# Designing an antibody against ribonuclease VapC9

A glutamate in a loop of the bacterial ribonuclease VapC9 sits where the heavy and light chains of an antibody Fv meet, forming salt bridges with both. All structures and outcomes here are computed rather than measured, so real binding may differ.

Target sequence: MNSPVRCVVDASVAIKLFIEQEGSEQAEVLFAKLSTGPDTELYVPELFYAECANVLWQYVRRANYPATDAKASLVRLKALALQRVAIPELVNEALDIAIAHNISAYDACYVELSERLKVPLVTADSKLIRALEGTNYQVLSLTTFPPLNSNG

Starting design: VH: QVQLVQSGAEVKKPGASVKVSCKASGYTFTDYSINWVRQAPGQGLEWMGWIIPENGNTNYAQKVQGRVTMTADTSTSTAYMDLRSLRSDDTAVYYCARIRELYDDNGQPVTGVWGQGTTVTVSS VL: DIVMTQTPLSLSVTPGQPASISCKSSQSLLNLFGNTRLYWYLQKPGQPPQLLIYEVSKRASGVPDRFSGSGSGTDFTLKISRVEAEDVGIYYCMQGLGLTYTFGQGTKVEIK

Antibody residues carry the prefix H: or L:, target residues carry none, and numbering is sequential along each chain. That glutamate, E20, forms an acidic stretch with E22, E25 and E28. At the start, H:R100 pairs with E20 and E25, L:R37 pairs with E20 and E28, and H:Y32 and H:S33 hold E22. L:F33 lies against L17, E28, F31 and L80, while CDR-H3 reaches Y59 and A63. Each design is built on, and compared with, the best so far, called the working design.

Design 1. H:Y103R, in CDR-H3, is expected to give a much stronger binder and becomes the working design. The tyrosine lay against I19, Y59 and A63. Arginine keeps I19 and the backbone hydrogen bond with E20, but trades Y59 and A63 for Y65. The backbone bond to Y59 passes from H:D104 to H:D105, and H:Q108 engages R62 and A63. A flexible, positive side chain probably suits this acidic neighbourhood better than a ring.

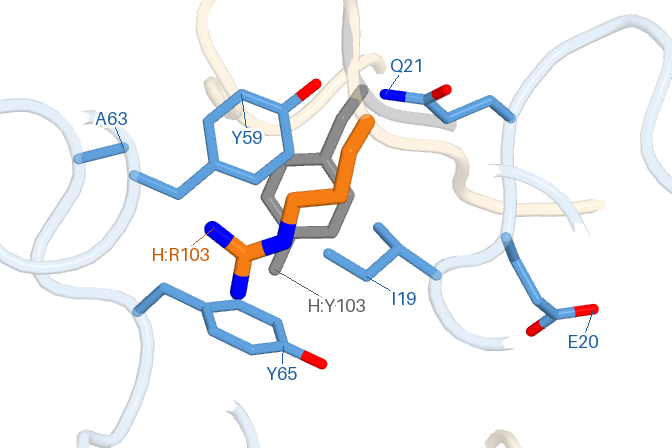
H:Y103R, with the old side chain in gray, the new one in orange and target residues I19, E20, Y59, A63 and Y65 in blue. Each close-up shows one of several predicted models, with close polar atoms joined by dashes; a bond that most other predictions lack is treated as absent in the text.

Design 2. H:G107D, further along CDR-H3, scores far below the working design and is dropped. Glycine only grazed Y59 and A63. Aspartate rests on Y59, but H:R103 leaves Y65, and the hydrogen bonds from H:D105 to Y59 and H:Q108 to R62 disappear. A side chain here may distort the loop.

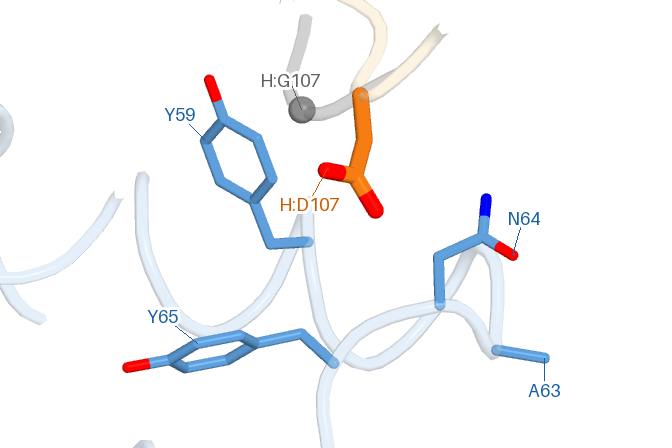
H:G107D beside target residues Y59, A63, N64 and Y65.

Design 3. L:N35R/L:G96R, in CDR-L1 and CDR-L3, is predicted to be advantageous, and both changes are carried forward. The hydrogen bond from L:35 moves from the backbone of L17 to that of F18. Where glycine had no steady contact, L:R96 forms salt bridges with E20 and E28 and leans on E25, although L:N31 loses its bond to E28. The added charge pairing is a plausible cause, but neither change is tested alone.

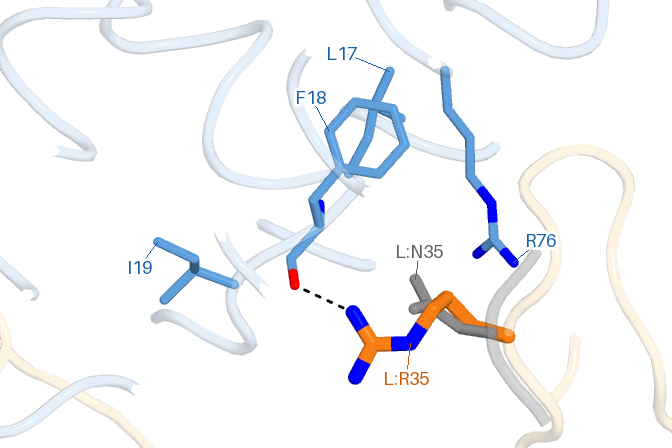
L:N35R with target residues L17, F18, I19 and R76.

Design 4. With H:D104I in CDR-H3, the antibody is expected to be a much weaker binder, so aspartate stays. Its backbone bonded to Q21, whereas isoleucine bonds through its backbone to Y59 and presses against it. The antibody shifts on the target, and H:L102 loses its packing along E20, Q21 and E22. The new hydrophobic contact apparently cannot repay that displacement.

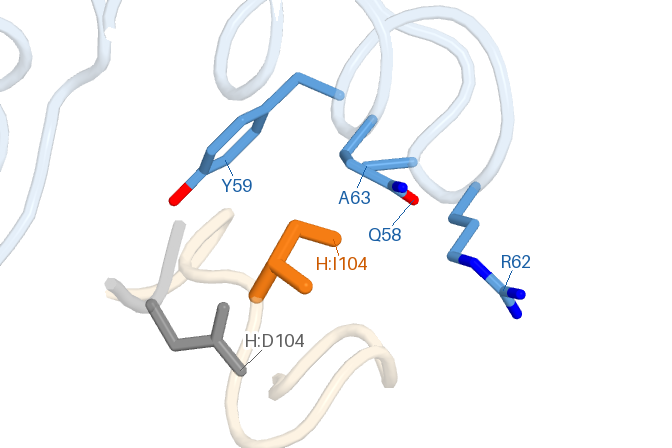
H:D104I near target residues Q58, Y59, R62 and A63, with the old binder laid onto the new pose.

Design 5. H:N59Q/H:D105G scores level with the working design and is not kept. In CDR-H2, glutamine just brushes L148, where asparagine had no steady partner. In CDR-H3, glycine preserves the bond to Y59, which needs only the backbone. Elsewhere, L:R35 comes close to the similarly charged R76.

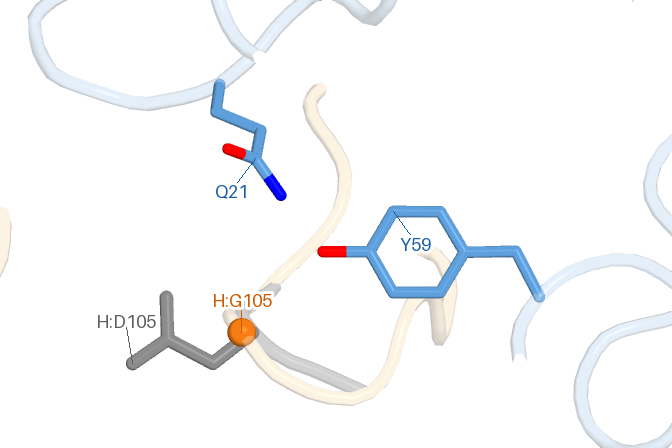
H:D105G with target residues Q21 and Y59.

Design 6. H:Q108Y, in CDR-H3, is predicted to be tolerated without benefit, and glutamine remains. Tyrosine keeps the hydrogen bond to the R62 backbone and the contact with A63, and adds packing against R62. That extra surface seems to count for little.

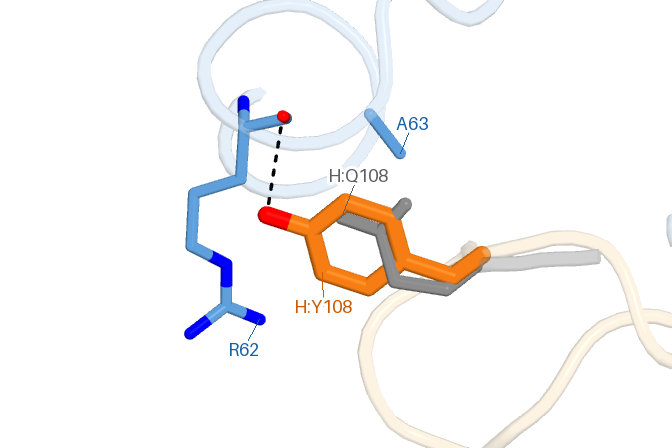
H:Q108Y next to target residues R62 and A63.

Design 7. L:L30R, in CDR-L1, leaves the prediction essentially unchanged and is set aside. Leucine had no steady contact, and arginine ends up near the positive R76 with no acidic partner. Added positive charge probably needs to be well placed to help.

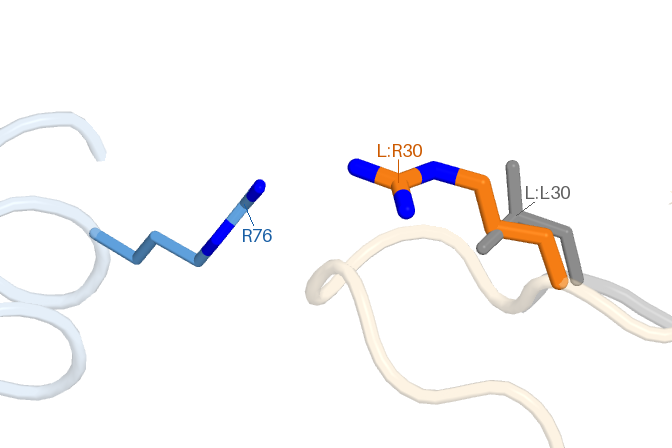
L:L30R and target residue R76.

Design 8. H:N106E scores about the same as the working design and is not adopted. Asparagine and glutamate alike only skim Y59 and A63 from CDR-H3, so the new charge has little to interact with.

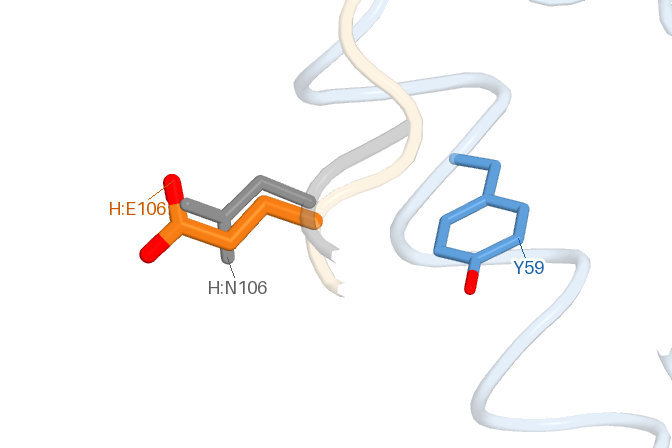
H:N106E beside target residue Y59.

Design 9. H:G107S is predicted to be severely damaging, and glycine is retained. Serine gives up the faint contact with Y59 and A63. H:L102 loses its packing on E20, Q21 and E22, even as H:R100 gains Q21 and a salt bridge with E22. Since a small neutral side chain fails as aspartate does, CDR-H3 probably needs the backbone freedom of glycine here.

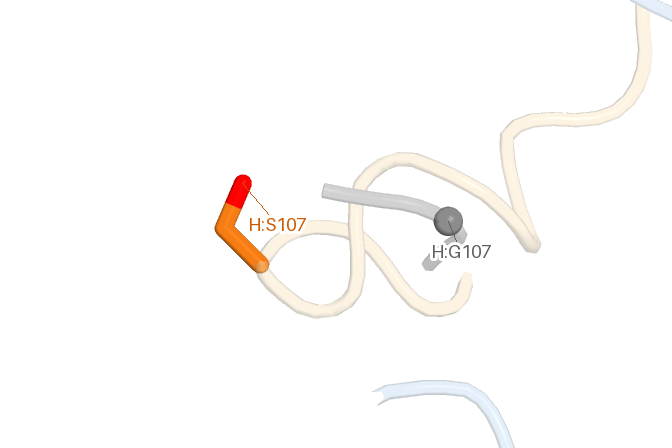
H:G107S, with the old binder laid onto the new pose and no target residue close enough to draw.

Design 10. The reversal H:R103Y is expected to make a weaker binder, so arginine stays. Tyrosine returns to Y59 and lacks the hydrogen bond that arginine now makes to the A63 backbone. The backbone bond to Y59 moves back to H:D104, and H:Q108 loses its bond to R62. The preference seen in design 1 thus survives the light-chain changes.

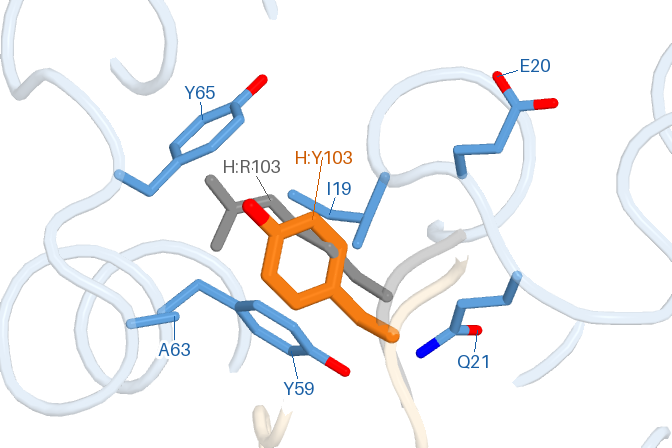
H:R103Y among target residues I19, E20, Y59, A63 and Y65.

Design 11. H:E54S, in CDR-H2, is predicted to be neutral and is not carried forward. In the working design, glutamate only grazes S126, S141 and T143, and serine grazes T143 alone, leaving little to gain or lose.

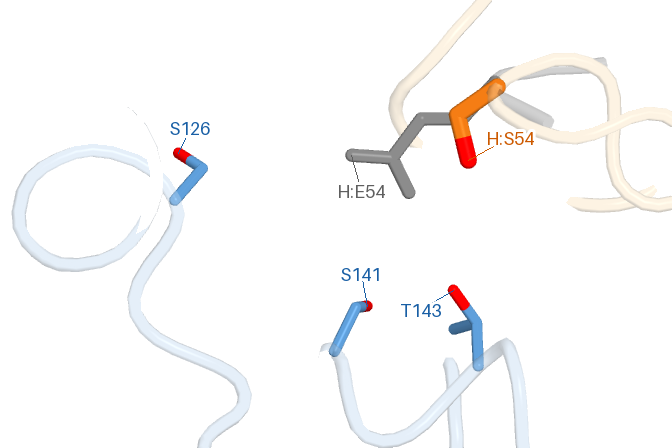
H:E54S with target residues S126, S141 and T143.

Design 12. L:R37G, in CDR-L1, scores on a par with the working design, which keeps its arginine. Glycine forfeits the salt bridges with E20 and E28, but L:R35 steps in to pair with E20, and L:R96 is still present. These neighbouring arginines appear to cover the loss.

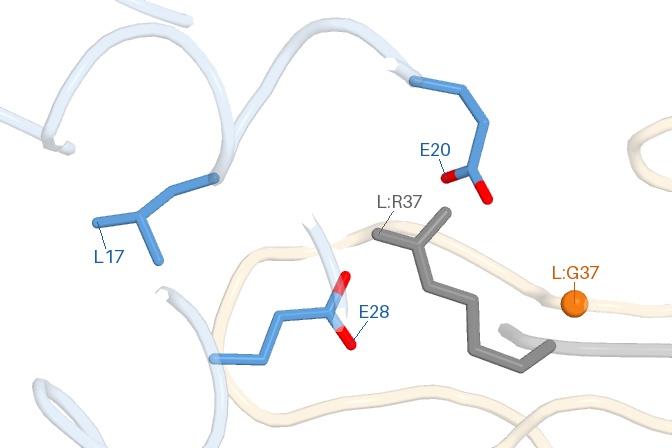
L:R37G near target residues L17, E20 and E28.

Design 13. L:L97G, in CDR-L3, scores above the working design and replaces it. Neither leucine nor glycine touches the target steadily, so the contacts do not explain the gain. Glycine might help the loop settle around the adjacent L:R96.

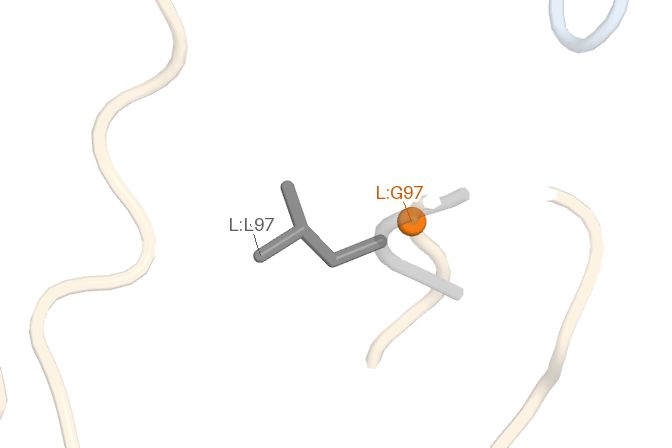
L:L97G, with no target residue close enough to draw.

Design 14. L:G34P, in CDR-L1, is predicted to be damaging and is discarded. Glycine scarcely reached R76, while proline sits against both F18 and R76. However, L:L32 leaves A32, and the hydrogen bonds from L:R35 to S73 and L:Y39 to E20 are lost. The rigid ring probably gains its contacts by pulling other residues out of place.

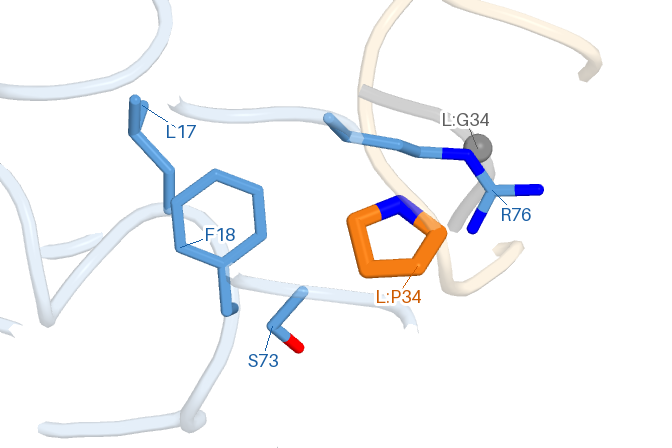
L:G34P with target residues L17, F18, S73 and R76.

Design 15. H:R103K is predicted to be tolerated but no better, and arginine is kept. Lysine retains I19 and the backbone bond with E20, but loses Y65 and the bond to A63, while H:D105 releases Y59. This suggests that a long, positive side chain matters more here than those particular contacts.

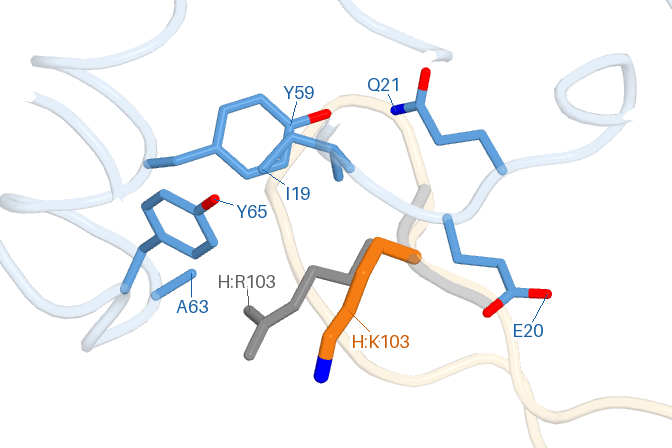
H:R103K among target residues I19, E20, Y59, A63 and Y65.

Design 16. With H:L102V in CDR-H3, expected binding is about the same, and leucine stays. The shorter valine still covers E20 and Q21 but no longer reaches E22, so that part of the packing seems dispensable.

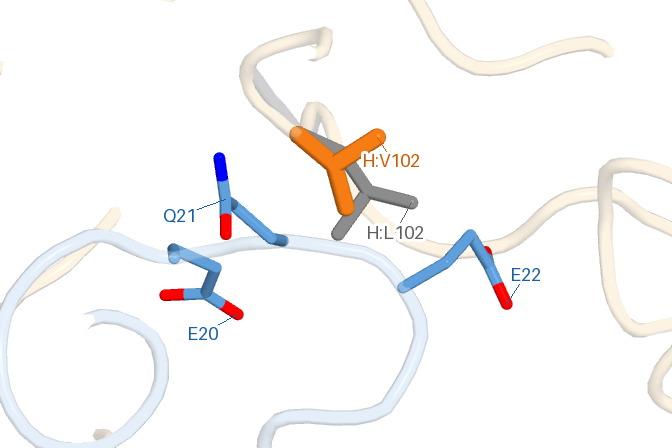
H:L102V alongside target residues E20, Q21 and E22.

The best overall is design 13, which carries H:Y103R/L:N35R/L:G96R/L:L97G. It is expected to be a much stronger binder than the start, and its interface is modelled with confidence.

Final design: VH: QVQLVQSGAEVKKPGASVKVSCKASGYTFTDYSINWVRQAPGQGLEWMGWIIPENGNTNYAQKVQGRVTMTADTSTSTAYMDLRSLRSDDTAVYYCARIRELRDDNGQPVTGVWGQGTTVTVSS VL: DIVMTQTPLSLSVTPGQPASISCKSSQSLLNLFGRTRLYWYLQKPGQPPQLLIYEVSKRASGVPDRFSGSGSGTDFTLKISRVEAEDVGIYYCMQRGGLTYTFGQGTKVEIK

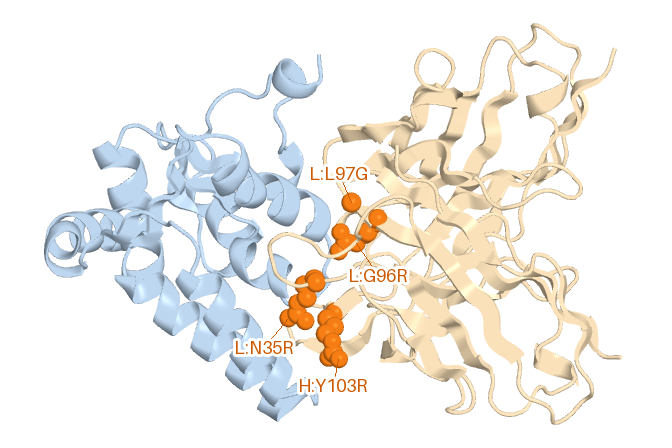
The whole final complex, with the target pale blue, the binder pale orange and side chains that differ from the start as orange spheres.

The predictions favor a binder that meets the acidic stretch of VapC9 with well-placed positive charge. H:R100, L:R96 and L:R37 pair with E20 and with E25 or E28, though L:R37 can be spared when L:R35 and L:R96 are present. H:103 does best with arginine or lysine. Hydrogen bonds from H:S33, L:Y39 and L:Y101 further secure the glutamates, while CDR-H2 holds T143. Nonpolar packing comes from the aromatic L:F33 and from H:102, where leucine or valine serves.

They also favor glycine at H:107 and L:97, although neither makes substantial contact. Peripheral changes at H:54, H:106 and L:30 bring little. The changes to avoid are a side chain at H:107, isoleucine at H:104 and proline at L:34, each of which is predicted to cost established contacts elsewhere in the interface.